Interviewer: The target is cyanovirin: MSRFIPAGSYQKTASHINSNLYGKARRRDQSWIASGFNISSLSGGLVNYDGALQSENDSLPVTGFIPNGSYQQTTENIAVALTAYCQKRDGSWQWASLDITSYKQGDGDIANIDGELKIQK

The starting antibody Fv is: VH: QVQLQQWGAGLLKPSETLSLTCAVYGGSLSNAILSWIRQPPGKGLEWIGEITEDGLTNYNPSLKSRVTMSVDTSKNQFSLKVSSVTAADTAVYFCARLDIPNVSDEVWGKGTTVTVSS VL: QSVLTQPPSASGTPGQRVSISCSGSSSNIGKHFVWWYQQLPGTAPKLLIFFHQFQPSGVPDRFSGSKSGTSASLAISGLRSEDEADYYCAAQDSSQKAFVFGTGTKVTVL

The two are predicted to dock like this:
Amino acid sequence: MSRFIPAGSYQKTASHINSNLYGKARRRDQSWIASGFNISSLSGGLVNYDGALQSENDSLPVTGFIPNGSYQQTTENIAVALTAYCQKRDGSWQWASLDITSYKQGDGDIANIDGELKIQK
Amino acid sequence: QVQLQQWGAGLLKPSETLSLTCAVYGGSLSNAILSWIRQPPGKGLEWIGEITEDGLTNYNPSLKSRVTMSVDTSKNQFSLKVSSVTAADTAVYFCARLDIPNVSDEVWGKGTTVTVSS
Amino acid sequence: QSVLTQPPSASGTPGQRVSISCSGSSSNIGKHFVWWYQQLPGTAPKLLIFFHQFQPSGVPDRFSGSKSGTSASLAISGLRSEDEADYYCAAQDSSQKAFVFGTGTKVTVL
Repeated sequence: MSRFIPAGSYQKTASHINSNLYGKARRRDQSWIASGFNISSLSGGLVNYDGALQSENDSLPVTGFIPNGSYQQTTENIAVALTAYCQKRDGSWQWASLDITSYKQGDGDIANIDGELKIQK
Repeated sequence: QVQLQQWGAGLLKPSETLSLTCAVYGGSLSNAILSWIRQPPGKGLEWIGEITEDGLTNYNPSLKSRVTMSVDTSKNQFSLKVSSVTAADTAVYFCARLDIPNVSDEVWGKGTTVTVSS
Repeated sequence: QSVLTQPPSASGTPGQRVSISCSGSSSNIGKHFVWWYQQLPGTAPKLLIFFHQFQPSGVPDRFSGSKSGTSASLAISGLRSEDEADYYCAAQDSSQKAFVFGTGTKVTVL
């Protein structure tokens, strides 16, 4: 169970549900490197350790799907993606993704529409 | 450091069934999208389909009637069958594994050349 | 009949910037993530860009991607001779109900 997996009707017909954070993290030598972290099971926040995002024990409340943490000061172009294998109307399945970087509670239902993840108002 | 090794019969006659196998080393079939892609000589890439360890599938509709994919969890392998082959099925066939938790972690096999005689 | 169209070739001299377009539609690039692959001669494709713009670990920053509307672009800055390869965009397509690859672009380093 993770605070970084949004609720929605999609969960009834989806499997392999994950949330991932990506960005360009600053290293100690001031260079920037692409970095990511699977936040599906994250219960705290993130820290940037020499360009590698790592978990830390921080349980400050959040209202969106971007974890708290000092990494935000040294990480650019932060994005969060919801991914899932979604059942289509014909019973087959489809890998789907949705950008939830700006998604917040109350922005509408996240639904599986014929194998595609969509936000519905 | 996940690696894929693939094998299967490379020379077929029309109407035979193409059968290819891909083994996963340094990782598992779990939490992955396991795919097959083909590339006819001198042409681009064509996605054939995908399967998960628990058997959920999605096939390219243009091939769906002839394609079956399966997994063998005891051997850490997944397989492709294409029935009723013709010369149009001549291609290099690649397997690929996409890590679901970390979608940037994608590895491909080296390819298997399949030739369907005319 | 590919639904993702790329120029068949592109070229540059070492150190230059080369851009490769990928023209799609609302059924693919317009609503789905764009992926880019590099295929060196005689080898399997390798993931180069995911989520339109991000490099996997081990891919240099000189490879960058962007998306605008129904089109995507891959840029190679600081072109090197080892960048000579075929490049493919890819995306899910809601109309084809399949994952689709672009027509491919051969990059030549002069």

Designer: All structures and binding changes here come from a computational assessment of predicted interfaces, not from measurement.

Interviewer: Numbering each chain sequentially, the first candidate is heavy N102→M + light K31→H + light Q92→D. Heavy N102 grazes target N20, Y22 and N38, light K31 salt-bridges target E116 near K118, and light Q92 hydrogen-bonds to target Q94. Does this improve binding?

Designer: No, predicted binding worsens, so the starting design stays. No reliable pose emerges, though losing the salt bridge may contribute.

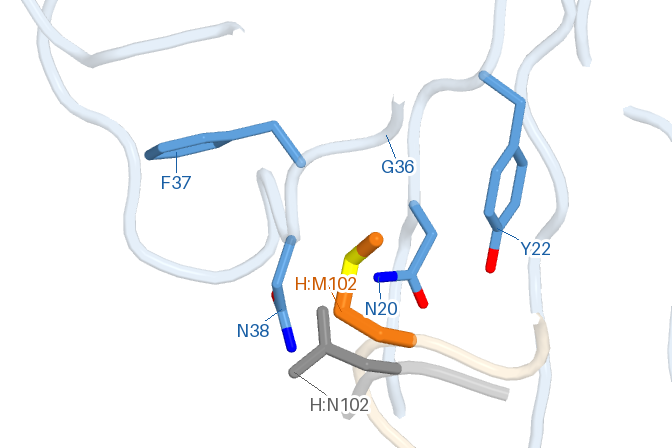
Heavy N102→M, with the old side chain gray, the new one orange, and target residues including N20, Y22 and N38 blue. Each close-up shows one of several predicted models, with close polar atoms joined by dashes; only those that persist from model to model count as bonds in the text.

Interviewer: In heavy I33→V + L56→I + P101→Y, the original I33 rests against target Y85 and W95, L56 against target Y85 and W93, and P101's backbone hydrogen-bonds to target N20 and N38. Is binding gained or reduced?

Designer: Reduced, in the prediction, and nothing is kept. The new contacts are too uncertain to explain why.

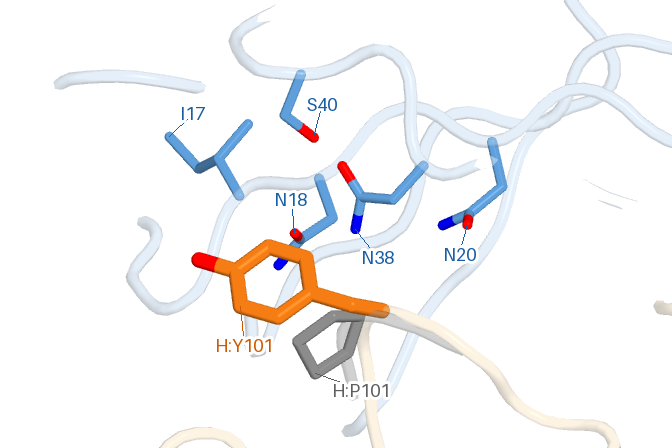
Heavy P101→Y, laid onto the earlier design's pose, near target N18, N20 and N38.

Interviewer: Heavy P101→A + light F50→V + light F51→Y replaces that proline and two rings touching target Y22, with light F51 also reaching target A81. What's the binding verdict?

Designer: Unfavorable: weaker predicted binding, so it is dropped. The pose is unresolved, but disturbed aromatic packing around target Y22 is a possible cause.

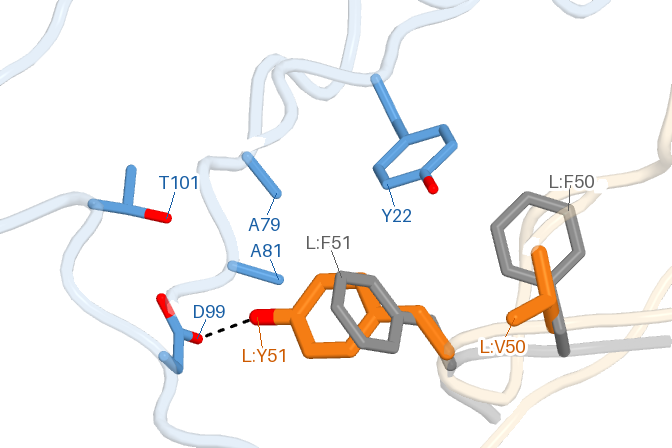
Light F50→V + F51→Y near target Y22, A79 and A81.

Interviewer: Heavy N102→D + light F51→H changes the grazing asparagine and the ring on target Y22 and A81. Does this variant lose affinity?

Designer: Yes, predicted affinity is lost, and the start stands. Without a dependable structure, I can only suggest that polar histidine suits that patch less well.

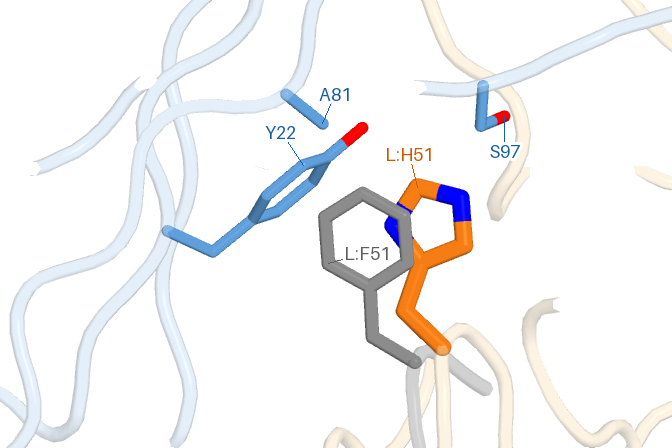
Light F51→H beside target Y22, A81 and S97.

Interviewer: Heavy I33→L + I100→N replaces one isoleucine on target Y85 and W95 and another on target H16. Does it improve binding?

Designer: No, it's predicted to be roughly neutral and isn't adopted. Heavy L33 keeps its packing and adds a backbone hydrogen bond to target Y85. Heavy N100 touches target W95 and hydrogen-bonds to N18, T83 and the H16 backbone, while heavy P101 loses its bond to target N38. Stripping water from polar groups may offset the new bonds.

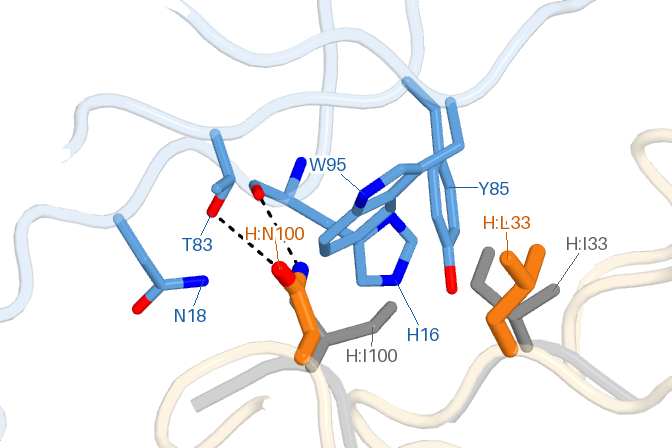
Heavy I33→L + I100→N among target H16, N18, T83, Y85 and W95.

Interviewer: Take light F33→E + Q92→T. Light F33 lies across target S97, L98 and D99, and light Q92 bonds to target Q94. Is binding gained or reduced?

Designer: Modelled binding is reduced, so neither is kept. The binder can't be placed confidently, but glutamate may both sacrifice packing and repel target D99.

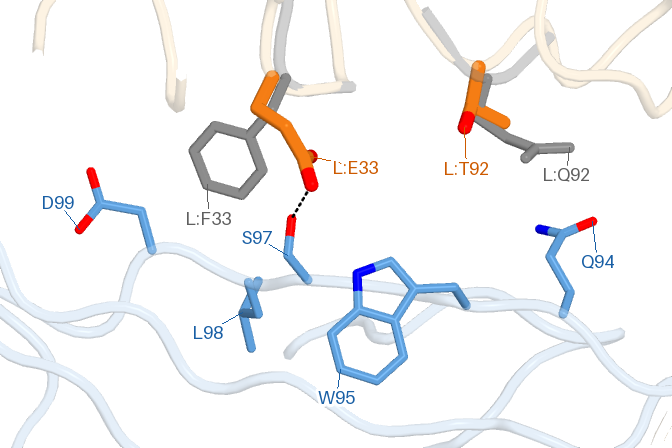
Light F33→E + Q92→T near target Q94, S97, L98 and D99.

Interviewer: In light K31→D + S94→Y, the old lysine pairs with target E116 but sits near the like-charged K118, and the serine hydrogen-bonds to target E116. What's the verdict?

Designer: Indifferent: no real predicted change, so the start remains. Light D31 salt-bridges target K118, and light Y94 leans on target D114 and E116. These look like even trades.

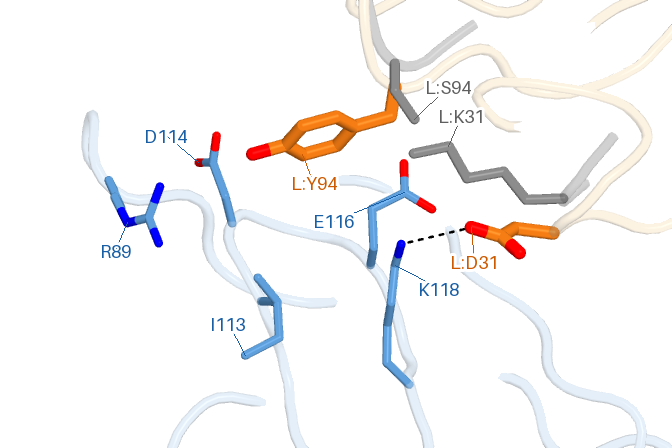
Light K31→D + S94→Y near target D114, E116 and K118.

Interviewer: With heavy L56→R + light Q55→E, the outgoing leucine contacts target Y85 and W93, while the glutamine only brushes target K24 and A34. Is affinity lost?

Designer: No, it gains predicted affinity and becomes the best design so far. Heavy R56 keeps both ring contacts and hydrogen-bonds to target S15 and, through its backbone, Y85. Light E55 salt-bridges target K24, although light Q92 loses its bond to target Q94. Adding polar partners while preserving ring packing probably helps.

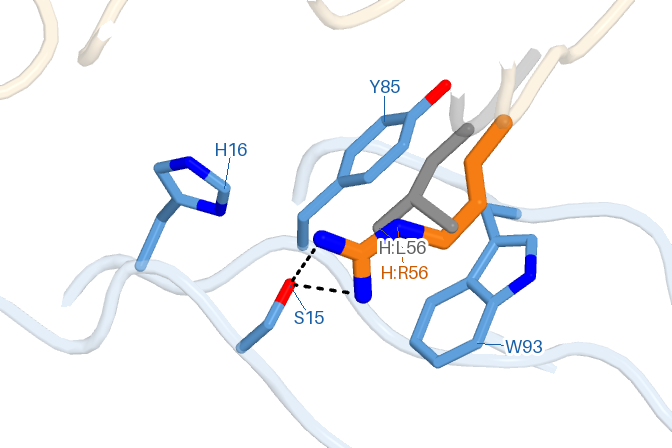
Heavy L56→R beside target S15, Y85 and W93.

Interviewer: Heavy I33→T + light S94→Y alters the isoleucine on target Y85 and W95 and the serine bonded to target E116. Does it improve binding?

Designer: No, computed binding is far worse, with no trustworthy pose, and it is discarded. Light Y94 appeared in a neutral candidate, so I suspect the small, polar threonine beside those rings, though the backgrounds differ.

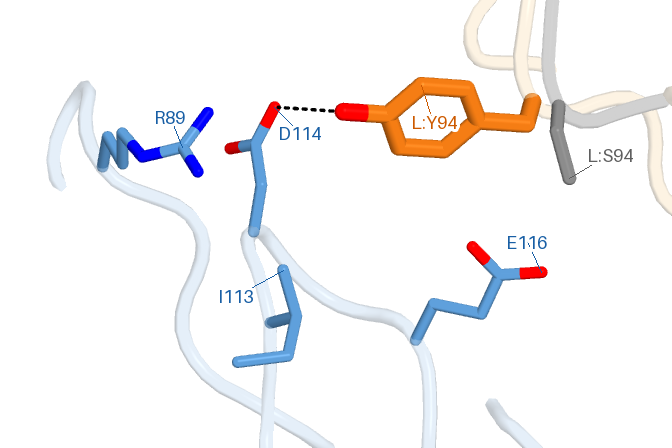
Light S94→Y near target R89, D114 and E116.

Interviewer: Consider heavy T52→I + T57→S. Heavy T52 touches target Y85, and heavy T57 pairs backbone to backbone with target W93. Is binding gained or reduced?

Designer: Gained, by a large predicted margin, and both carry forward. Those contacts persist, and light Q53 gains a hydrogen bond to target N77. Isoleucine may suit the tyrosine ring better, but the contacts don't explain so large a gain.

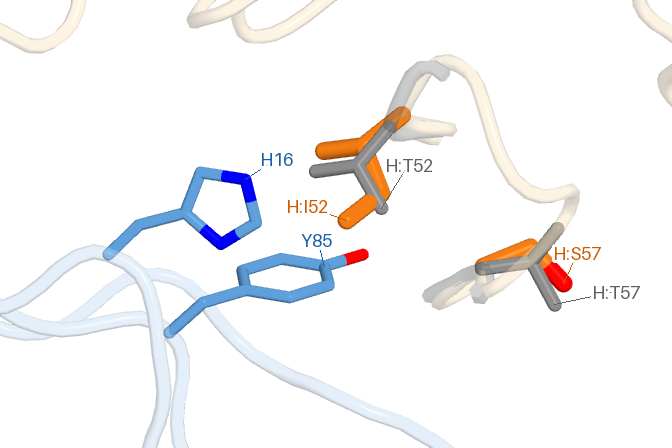
Heavy T52→I + T57→S with target H16 and Y85.

Interviewer: Next is heavy R56→L + light F33→Y + light F51→L. Heavy R56 engages target S15, Y85 and W93, light F33 covers target A81 and S97 through D99, and light F51 meets target Y22 and A81. What's the verdict?

Designer: Unfavorable: weaker modelled binding, so none stays. Light Y33 adds a hydrogen bond to target D99's backbone, but heavy L56 loses target S15, light L51 loses target A81, and light Q53 releases target N77. The losses plausibly outweigh the gains.

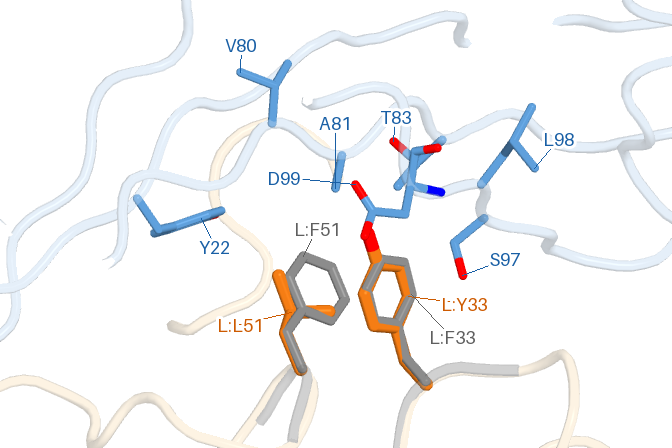
Light F33→Y + F51→L around target Y22, A81 and D99.

Interviewer: In heavy L98→M + light Q92→A + light S94→N, the leucine touches target W95, the glutamine now just skims target Q94, and the serine bonds to target E116. Does this variant lose affinity?

Designer: Yes, predicted affinity falls sharply, and it is set aside. Heavy M98 still meets target W95, but light A92 has no lasting contact and light N94 touches target E116 without a hydrogen bond. Light Q53 and K97 also lose their links to target N77 and D114, suggesting a disrupted polar network.

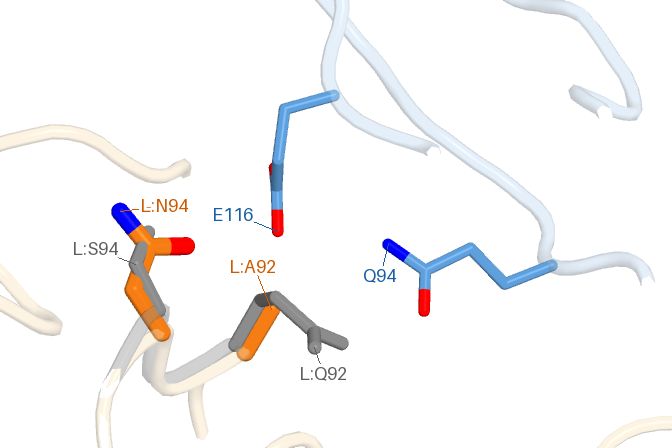
Light Q92→A + S94→N beside target Q94 and E116.

Interviewer: For heavy D99→N + P101→K + N102→D, the original D99 has no stable target contact, P101's backbone bonds to target N20 and N38, and N102 scarcely reaches target Y22. Does binding improve?

Designer: Yes, in the prediction, and all three are kept. Heavy D102 and the heavy V103 backbone now hydrogen-bond to target Y22. Heavy K101 retains only the bond to target N38, and heavy N99 stays unengaged. A better grip on target Y22 may explain it, though heavy D102 also appeared in a losing candidate.

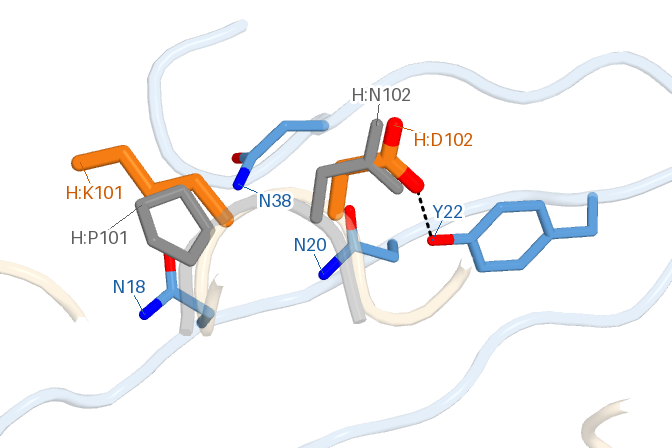
Heavy P101→K + N102→D near target N20, Y22 and N38.

Interviewer: Heavy I33→L + I100→L + D105→E replaces an isoleucine on target Y85 and W95, another on target H16 and W95, and an aspartate without a consistent target partner. Is binding gained or reduced?

Designer: Predicted binding is gained, making this the best design so far. Both leucines preserve the packing, heavy L100 adds a backbone hydrogen bond to target N18, and heavy E105 remains uninvolved. Reshaping these side chains while keeping them hydrophobic may improve the fit.

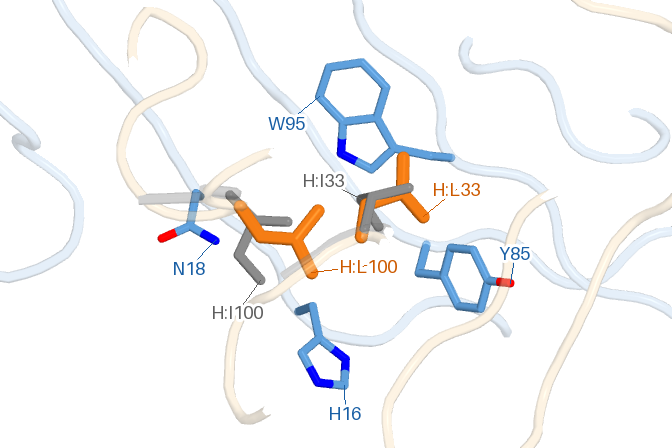
Heavy I33→L + I100→L among target H16, N18, Y85 and W95.

Interviewer: Heavy V103→L + light F33→W enlarges the valine on target Y22 and W95 and the ring over target A81 and S97 through D99. What's the verdict?

Designer: Unfavorable: weaker binding is expected, so neither is adopted. Both reach target T83, but light W33 gives up target D99, which light F51 now touches. The extra bulk may shift neighboring residues into a poorer fit.

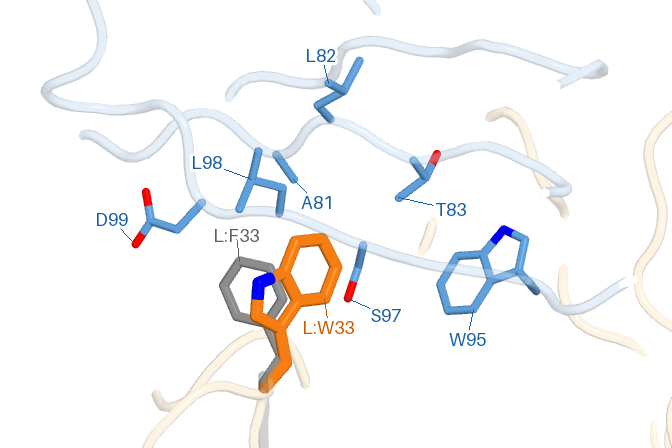
Light F33→W near target A81, T83, S97 and D99.

Interviewer: Which design comes out best overall?

Designer: The one with heavy I33→L + T52→I + L56→R + T57→S + D99→N + I100→L + P101→K + N102→D + D105→E and light Q55→E. It has a confidently modelled interface and far better predicted binding than the start: VH: QVQLQQWGAGLLKPSETLSLTCAVYGGSLSNALLSWIRQPPGKGLEWIGEIIEDGRSNYNPSLKSRVTMSVDTSKNQFSLKVSSVTAADTAVYFCARLNLKDVSEEVWGKGTTVTVSS VL: QSVLTQPPSASGTPGQRVSISCSGSSSNIGKHFVWWYQQLPGTAPKLLIFFHQFEPSGVPDRFSGSKSGTSASLAISGLRSEDEADYYCAAQDSSQKAFVFGTGTKVTVL

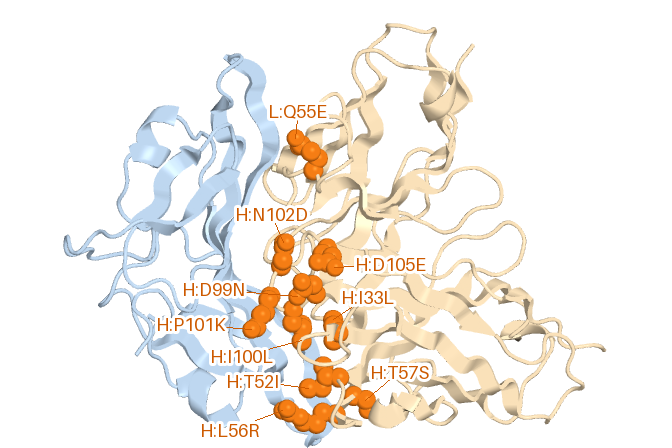
The whole final complex, target pale blue and binder pale orange, with side chains that differ from the start as orange spheres.

Interviewer: What does this target want from a binder?

Designer: The predictions favor nonpolar cover for its aromatic residues. Aliphatic side chains at heavy 33, 52, 98, 100 and 103 gather around target Y85 and W95. Phenylalanines at light 50, 51 and 54 meet target Y22, and light F33 covers target A81 and S97 through D99.

Around that core, they favor matched polar partners. Heavy R56, N58, K64 and D102 pair with target S15, K88, D90 and Y22, respectively, and light Q53, E55, S94 and K97 with target N77, K24, E116 and D114. Heavy 57 and 101 bond through their backbones.

Because substitutions come in groups, individual preferences remain inferences. Still, the predictions argue against shrinking heavy 33, replacing light F33, F51 or Q92, or adding bulk merely to touch more of the target.